# Nanobody variants against adenosylmethionine decarboxylase

The target is adenosylmethionine decarboxylase from Hyphomicrobiales.

Target sequence: MNNARFLTDSRRIIKALRQASKDAHANLLAVHHHIFTPDGGVTAFALLAESHISIHTWPESSYAALDIFMCGACDPLACLPALTSALLPSRLVITRVMRGIASCEALALASD

Starting nanobody, numbered sequentially along the chain: EVQLVESGGGLVQAGGSLRLSCVASGISLSNSLLAWYRQPPGNERDWVATIYRDMTAYADSVKGRFTVSRDNAKNTLYLQMNSLEPEDTATYYCWDGLVNIWGQGTLVTVSS

Backbone model:
Amino acid sequence: MNNARFLTDSRRIIKALRQASKDAHANLLAVHHHIFTPDGGVTAFALLAESHISIHTWPESSYAALDIFMCGACDPLACLPALTSALLPSRLVITRVMRGIASCEALALASD
Amino acid sequence: EVQLVESGGGLVQAGGSLRLSCVASGISLSNSLLAWYRQPPGNERDWVATIYRDMTAYADSVKGRFTVSRDNAKNTLYLQMNSLEPEDTATYYCWDGLVNIWGQGTLVTVSS
Repeated sequence: MNNARFLTDSRRIIKALRQASKDAHANLLAVHHHIFTPDGGVTAFALLAESHISIHTWPESSYAALDIFMCGACDPLACLPALTSALLPSRLVITRVMRGIASCEALALASD
Repeated sequence: EVQLVESGGGLVQAGGSLRLSCVASGISLSNSLLAWYRQPPGNERDWVATIYRDMTAYADSVKGRFTVSRDNAKNTLYLQMNSLEPEDTATYYCWDGLVNIWGQGTLVTVSS
């Protein structure tokens, strides 16, 4: 299945960010995005209370990079079902990093 | 050694059912991010389903026909496949996203 159209589909990406925020029980404050020419790559950023989700897509390389940073009781892994459904990756690589002495966790994701 | 081993594949008539199993050793599946992927002959690997805790997500092509589940006592991930179609013919792989390991796959062939 060719997923190139989904990497340029800012509405689908934004919808996935909203659903991922709900699934992680995060408080979504705003979503911002930018669409790049000529290839239609998307950068989107979900601003959450004390947290964030970012995504960058490179349709020309069939590649996406995501960062999920969450603190407190939020669980960043809970974002993955919605994001996987939106991106339909053939491969996903996840790196997890604990930050500080507060309960903050960052996930760095690469999709292609 | 950490391993995932798929089983339950085989030849089935269209409209039939199969249940795939993925047994883990050397790691626990109980709090992991788990997925099924499939690779049709001569094609790229496609995402099929994800399970994390009580959350599941499915590719549109399998929604309503496939169910992913986990038995923590048996350390086993399942894929129940109903109403199988010839287009479901593929090698099916389980994946643990937290340790980034794959099984070796189990072949499913659906004949018309």

All structures and binding effects here are computed predictions, not measurements.

## 1. T50L + R53V + A57L

With T50L + R53V + A57L in CDR2, predicted binding is much weaker than for the starting design, which remains the incumbent. Binder Arg53 forms a salt bridge with target Asp75, something valine cannot do. The nanobody adopts a different pose, in which Leu50 adds target Leu77 to threonine's contact with Pro81, and Leu57 leaves Pro81 for target Asp75, Leu77 and Ala78. Losing the charge pair and crowding the interface are both plausible causes.

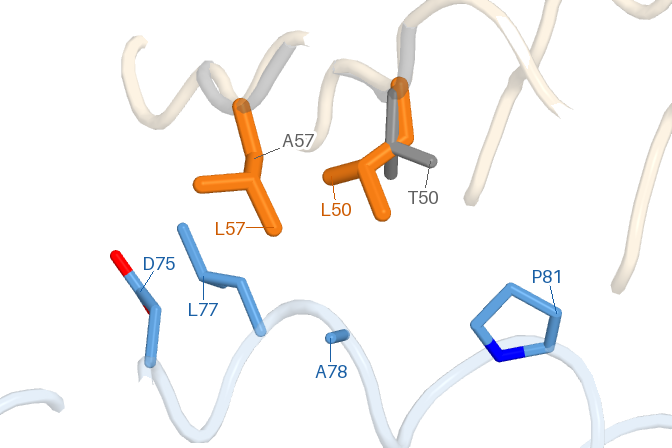
A57L and T50L near target Asp75, Leu77, Ala78 and Pro81, with the old binder overlaid on the new pose (old side chains gray, new ones orange, target residues blue). These views use one predicted model apiece and draw its polar contacts as dashes; some don't hold up in repeat predictions, and the text doesn't count them.

## 2. G97S + L98V

The CDR3 pair G97S + L98V ranks lower than the incumbent. Binder Ser97, like glycine, only grazes target Ile94. Binder Leu98 rests against target Leu77 and Arg96, but the shorter valine holds neither. That lost reach may outweigh the new contacts of binder Trp95 with target Ile94 and binder Asn100 with target Val93.

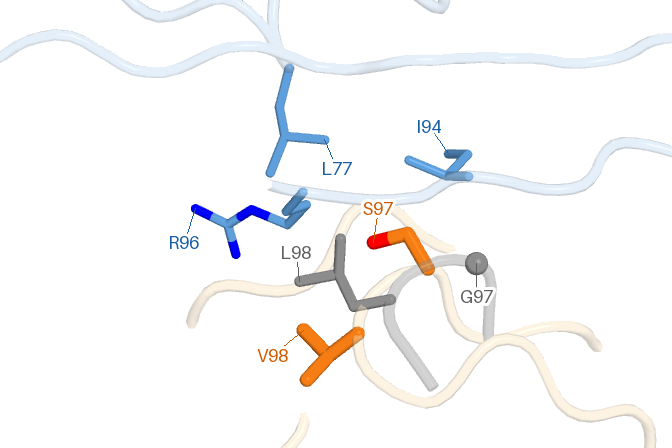
L98V and G97S with target Leu77, Ile94 and Arg96.

## 3. L98F

L98F alone makes the nanobody far less likely to bind, by the model. Phenylalanine still meets target Leu77 but loses Arg96. Both side chains are hydrophobic, so the likely problem is shape: a broad, flat ring suits this spot less well than a branched aliphatic chain.

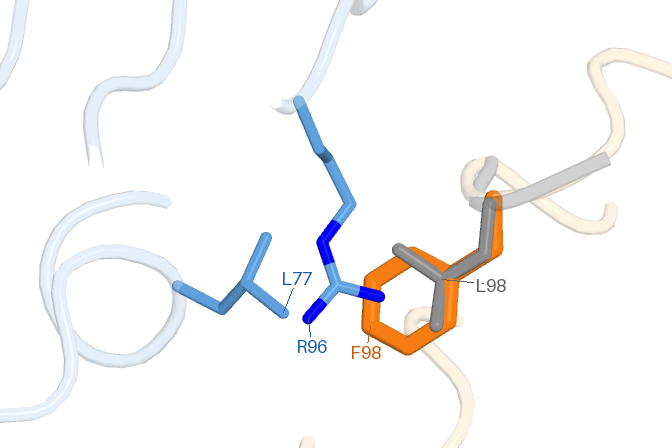
L98F beside target Leu77 and Arg96.

## 4. M55L + Y58T

Predicted binding is stronger with M55L + Y58T in CDR2, and this variant becomes the incumbent. Binder Leu55 keeps methionine's contacts with target Asp23 and Ala78 and adds Pro81, while Thr58 gives up tyrosine's marginal contact with target Ser85. Nearby, binder Thr50 gains a hydrogen bond to target Thr84, and binder Tyr52 reaches target Pro81. The loop appears to sit more snugly against these helical residues, though neither mutation can take the credit alone.

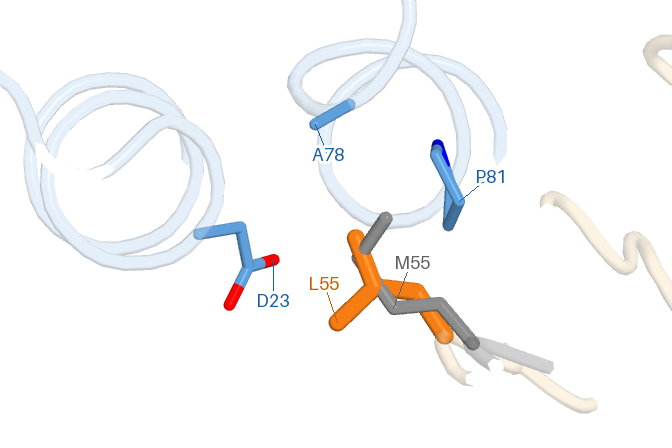
M55L with target Asp23, Ala78 and Pro81.

## 5. Y52F + L55F + L98F

Y52F + L55F + L98F ranks far below the incumbent. Without its hydroxyl, binder residue 52 loses its hydrogen bond to target Asp75 and touches only Leu77 and Pro81. Binder Phe55 retains just Pro81, and Phe98 moves from target Leu77 to Leu80 and Ile94.

The pose shifts, so binder Asn100 and Trp102 hydrogen-bond to the backbone of target Leu92 and Ser90, respectively. Meanwhile binder Tyr37, Thr50 and Ala57 come away from target Ser90, Thr84 and Pro81. L98F is already costly alone, leaving the share of the other mutations unclear.

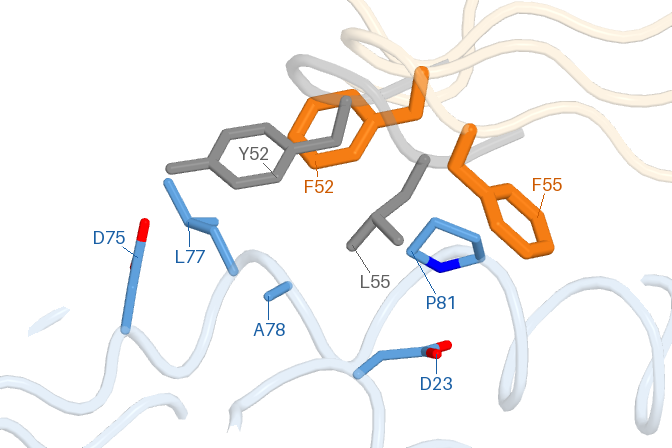
Y52F and L55F with target Asp23, Asp75, Leu77, Ala78 and Pro81.

## 6. L33I

The CDR1 mutation L33I ranks higher and is carried forward in the new incumbent. Binder residue 33 lies against target Leu80 both before and after, so the contacts do not explain the gain. Isoleucine branches closer to the backbone and may simply fit this hydrophobic spot better.

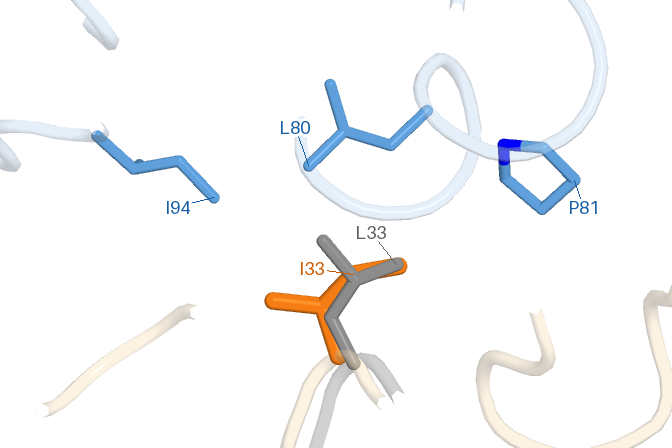
L33I near target Leu80, Pro81 and Ile94.

## 7. R53K + L98A

By the model, R53K + L98A is much less likely to bind. The nanobody takes up another pose, where binder Lys53 fails to reproduce arginine's salt bridge with target Asp75 and Ala98 lacks leucine's contacts with target Leu77 and Arg96. Keeping the positive charge does not preserve the bridge here, although the truncation at 98 could be what displaces the binder.

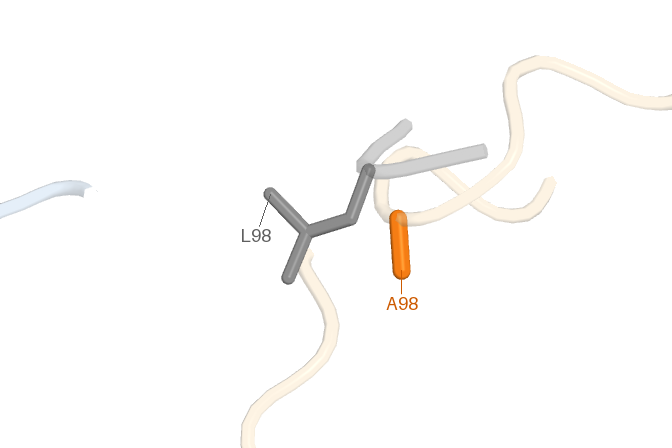
L98A, with the old binder overlaid on the new pose and no target residue near enough to show.

## 8. I33T + Y52M + L98D

Combining I33T + Y52M + L98D weakens predicted binding greatly, and the model cannot place the nanobody reliably. In the incumbent, binder Ile33 covers target Leu80, Tyr52 hydrogen-bonds to target Asp75, and Leu98 meets target Leu77 and Arg96. Putting polar or charged groups against the two target leucines while removing the tyrosine probably undermines several anchors at once.

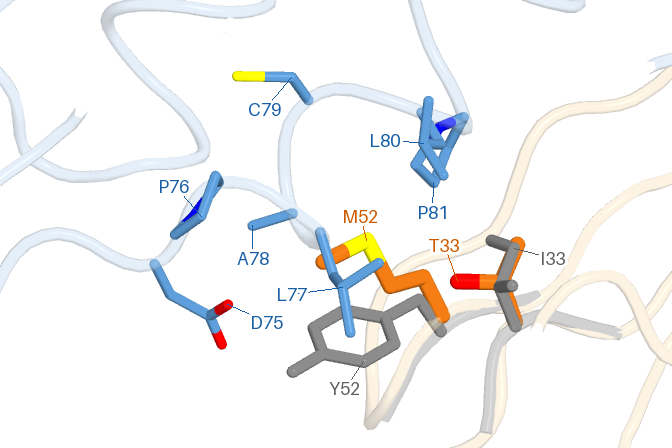
Y52M and I33T overlaid on the incumbent's pose, near target Asp75 and Leu77 through Pro81.

## 9. L98I

L98I ranks about level with the incumbent, which stays. Binder Ile98 keeps both of leucine's partners, target Leu77 and Arg96. The position seems to accept either branching pattern as long as the side chain is aliphatic and of this size.

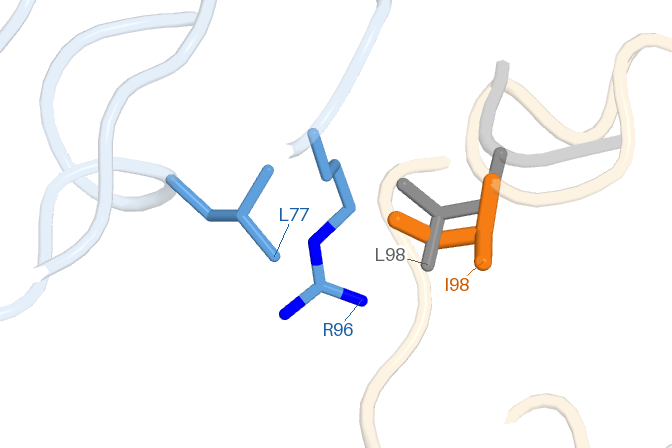
L98I beside target Leu77 and Arg96.

## 10. G97K

Predicted binding falls sharply with G97K. Binder Gly97 only brushes target Ile94, and with lysine there is no dependable placement of the nanobody to inspect. One possible reason is that the charged group would be buried near target Leu92 and Ile94 without a partner.

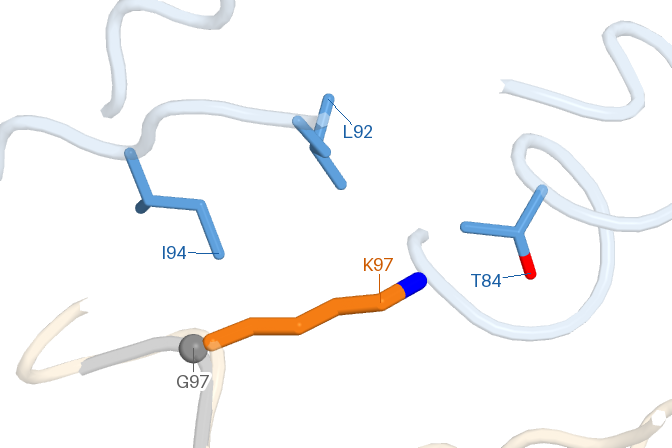
G97K overlaid on the incumbent's pose, near target Thr84, Leu92 and Ile94.

## 11. N100D

N100D in CDR3 leaves predicted binding essentially unchanged and is not adopted. Binder Asn100 makes slight contact with target Leu92, whereas aspartate forms a salt bridge with target Arg91. The pair may be exposed enough that water competes away most of its benefit.

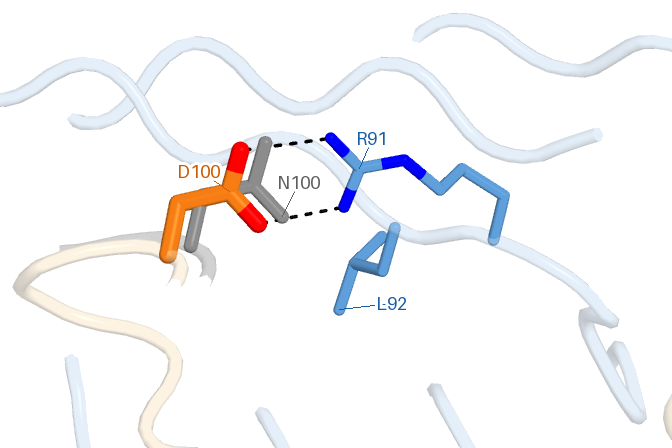
N100D with target Arg91 and Leu92.

## 12. Y52L + A57L + L98M

The variant Y52L + A57L + L98M ranks much lower. Binder Leu52 keeps target Leu77 and Pro81 but loses Ala78 and the hydrogen bond to Asp75. Binder Leu57 extends from target Pro81 to Ala82, and Met98 only skims target Leu77, Leu80 and Ile94.

As the pose moves, target Thr84 gains contact with binder Ile33 but loses Trp47 and Thr50, and binder Tyr37 leaves target Ser90. All three new side chains are hydrophobic, which suggests that this quality cannot replace specific shapes and hydrogen bonds.

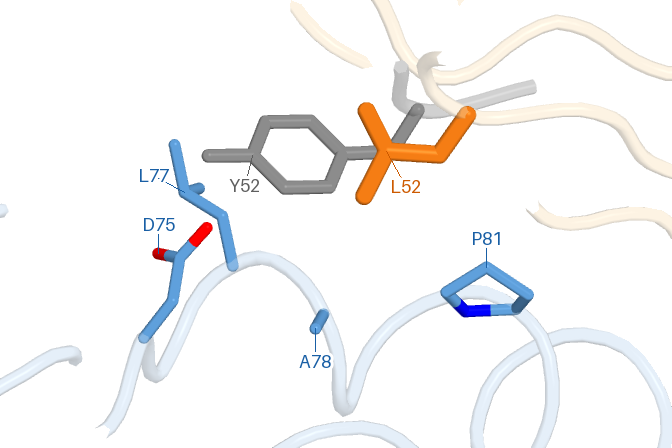
Y52L with target Asp75, Leu77, Ala78 and Pro81.

## 13. W95V + G97Y + N100D

W95V + G97Y + N100D is more likely to bind, by the model, and takes over as the incumbent. Binder Val95 gives up tryptophan's contact with target Leu92, but Tyr97 now lies against both Leu92 and Thr84, where glycine offered almost nothing. Binder Asp100 pairs with target Arg91, and framework Tyr37 gains target Pro89.

Since N100D is neutral alone, the gain probably comes from the other two mutations. In effect an aromatic ring moves from 95 to 97, and the smaller valine may make room for it.

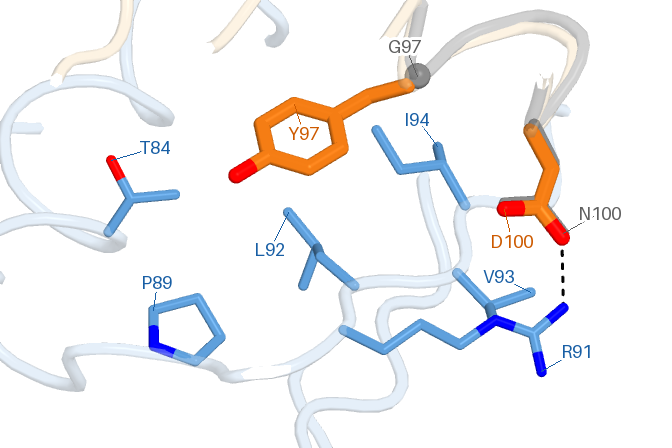
G97Y and N100D with target Thr84, Pro89, Arg91, Leu92, Val93 and Ile94.

## 14. N31S + I33W

With N31S + I33W in CDR1, predicted binding is far weaker. Binder Ser31 drops asparagine's faint contact with target Leu77. Binder Trp33 spreads beyond target Leu80 to Leu92, Ile94 and Leu109, and Leu55 touches target Pro81. However, binder Thr50 and Tyr97 both lose target Thr84, and Tyr37 loses target Pro89. The large ring may act as a wedge, making contacts at its neighbors' expense.

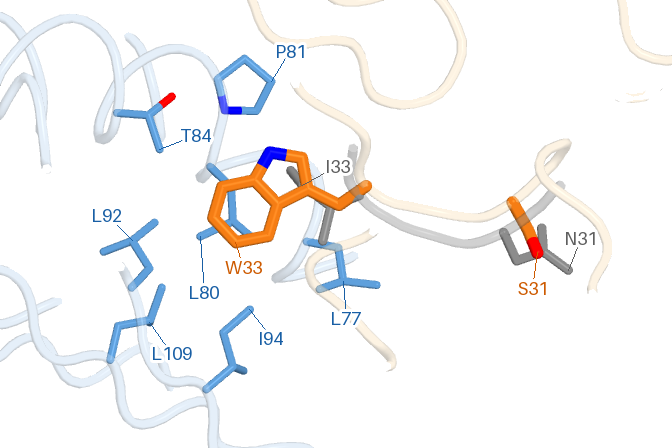
I33W and N31S with target Leu77, Leu80, Pro81, Thr84, Leu92, Ile94 and Leu109.

## 15. T50R + Y52R + L98A

T50R + Y52R + L98A drops far down the ranking, and its position on the target is uncertain. The mutations remove binder Thr50's hydrogen bond to target Thr84, Tyr52's to target Asp75, and Leu98's contact with target Leu77. Although Asp75 is acidic, two long, charged side chains are probably a poor match for the mostly nonpolar surface around target Pro81.

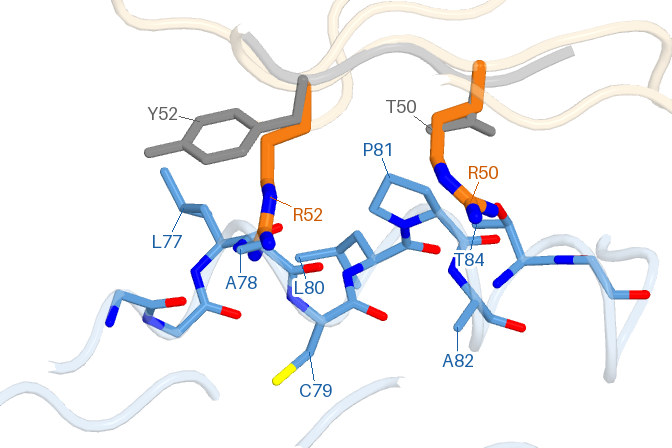
Y52R and T50R overlaid on the incumbent's pose, along target Asp75 through Ser85.

## 16. Y52F + Y97M

The model finds Y52F + Y97M less likely to bind. Binder Phe52 preserves the ring's contacts with target Asp75, Leu77, Ala78 and Pro81 but cannot hydrogen-bond to Asp75. Binder Met97 keeps target Leu92 and loses Thr84, while Leu98 regains an intermittent contact with target Arg96. Either tyrosine, or both, could account for the decline.

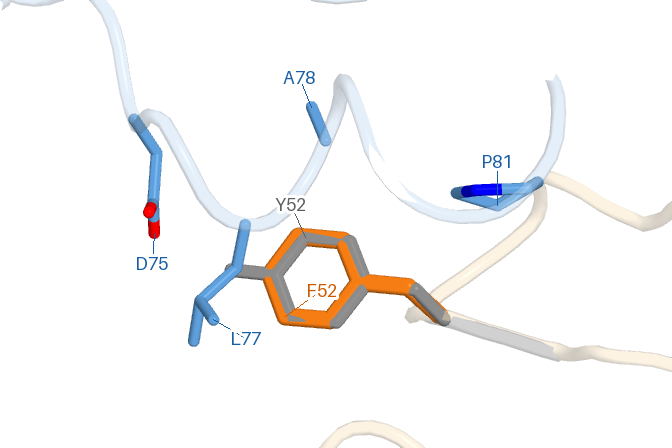
Y52F with target Asp75, Leu77, Ala78 and Pro81.

## 17. N31V

N31V makes no appreciable difference to predicted binding, so the incumbent stands. Binder Asn31 only grazes target Leu77, and valine makes no lasting contact. Position 31 appears peripheral, which points to I33W as the likelier cause of the loss in variant 14.

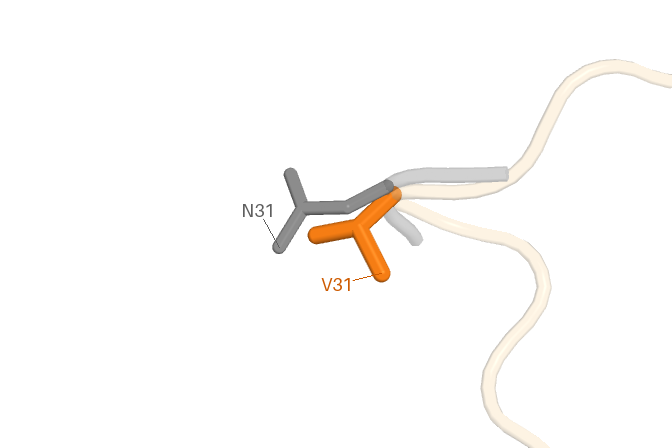
N31V, with no target residue near enough to show.

## 18. A57L

On its own, A57L ranks far lower. Leucine keeps alanine's contact with target Pro81 and adds Ala82, but distant contacts change too. Binder Tyr37 loses target Pro89 and Ser90, including a hydrogen bond to the Pro89 backbone. Binder Tyr97 picks up Pro89, Asp100 presses against target Arg91, and Trp102 hydrogen-bonds to the Ser90 backbone. Extra bulk at 57 seems to lever the framework out of place, and it may also contribute to the losses in variants 1 and 12.

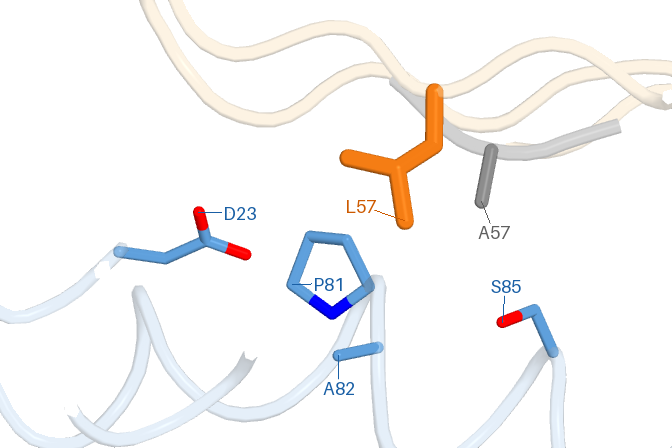
A57L near target Asp23, Pro81, Ala82 and Ser85.

## 19. D100N

The reversion D100N ranks about the same, and the incumbent keeps its aspartate. Binder Asn100 loses the salt bridge with target Arg91 and finds no regular partner. Together with variant 11, this suggests that the bridge contributes little.

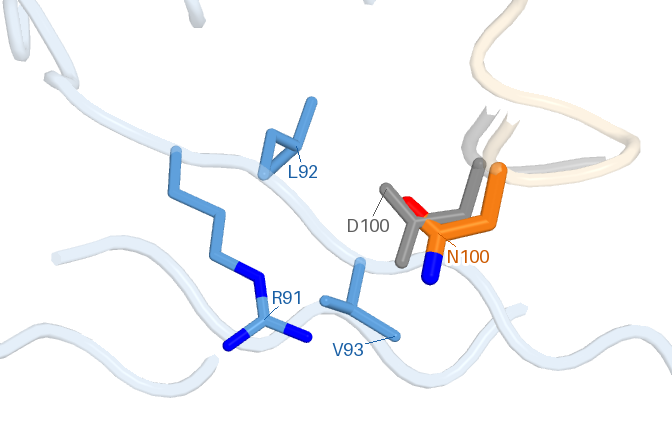
D100N with target Arg91, Leu92 and Val93.

## The final design

The best design is variant 13, which carries L33I + M55L + Y58T + W95V + G97Y + N100D. It ranks far above the starting nanobody, and its interface is predicted with confidence.

Final sequence: EVQLVESGGGLVQAGGSLRLSCVASGISLSNSILAWYRQPPGNERDWVATIYRDLTATADSVKGRFTVSRDNAKNTLYLQMNSLEPEDTATYYCVDYLVDIWGQGTLVTVSS

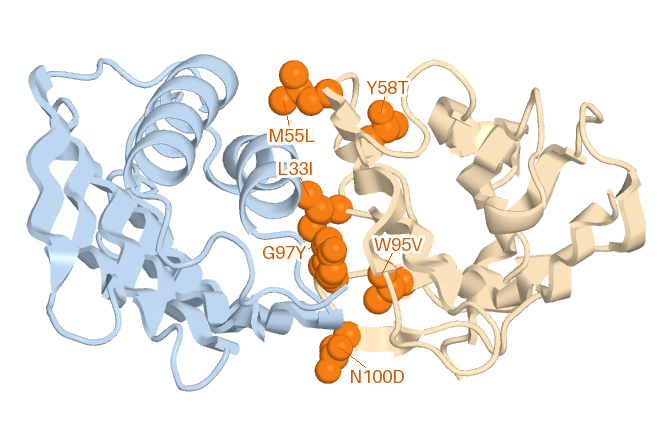
The whole final complex, with the target pale blue, the binder pale orange and side chains that differ from the start as orange spheres.

## What this target wants from a binder

The predictions favor closely fitted aliphatic side chains over the target's helical stretch from Leu77 to Pro81. On the binder, that means isoleucine at 33 against target Leu80, leucine or isoleucine at 98 against target Leu77, and a small alanine at 57 against target Pro81. Leu55, over target Asp23 and Ala78, is favored in combination with Thr58.

Polar contacts border this patch. The higher-ranking designs keep binder Tyr52 and Arg53 on target Asp75, and binder Thr50 hydrogen-bonded to target Thr84, though none of the three is mutated alone. Binder Tyr97, introduced alongside Val95, spans target Thr84 and Leu92. Two framework aromatics, never varied, complete the interface: Trp47 on target Thr84, Ser85 and Leu88, and Tyr37 on target Pro89 and Ser90. Binder positions 31 and 100 tolerate the swaps tried.

The predictions disfavor leucine at binder position 57, phenylalanine at 98 and lysine at 97. From combined mutations, they also argue against tryptophan at 33, shortening residue 98 and replacing either partner of target Asp75. Added contacts tend to go with weaker predicted binding when they displace the existing ones.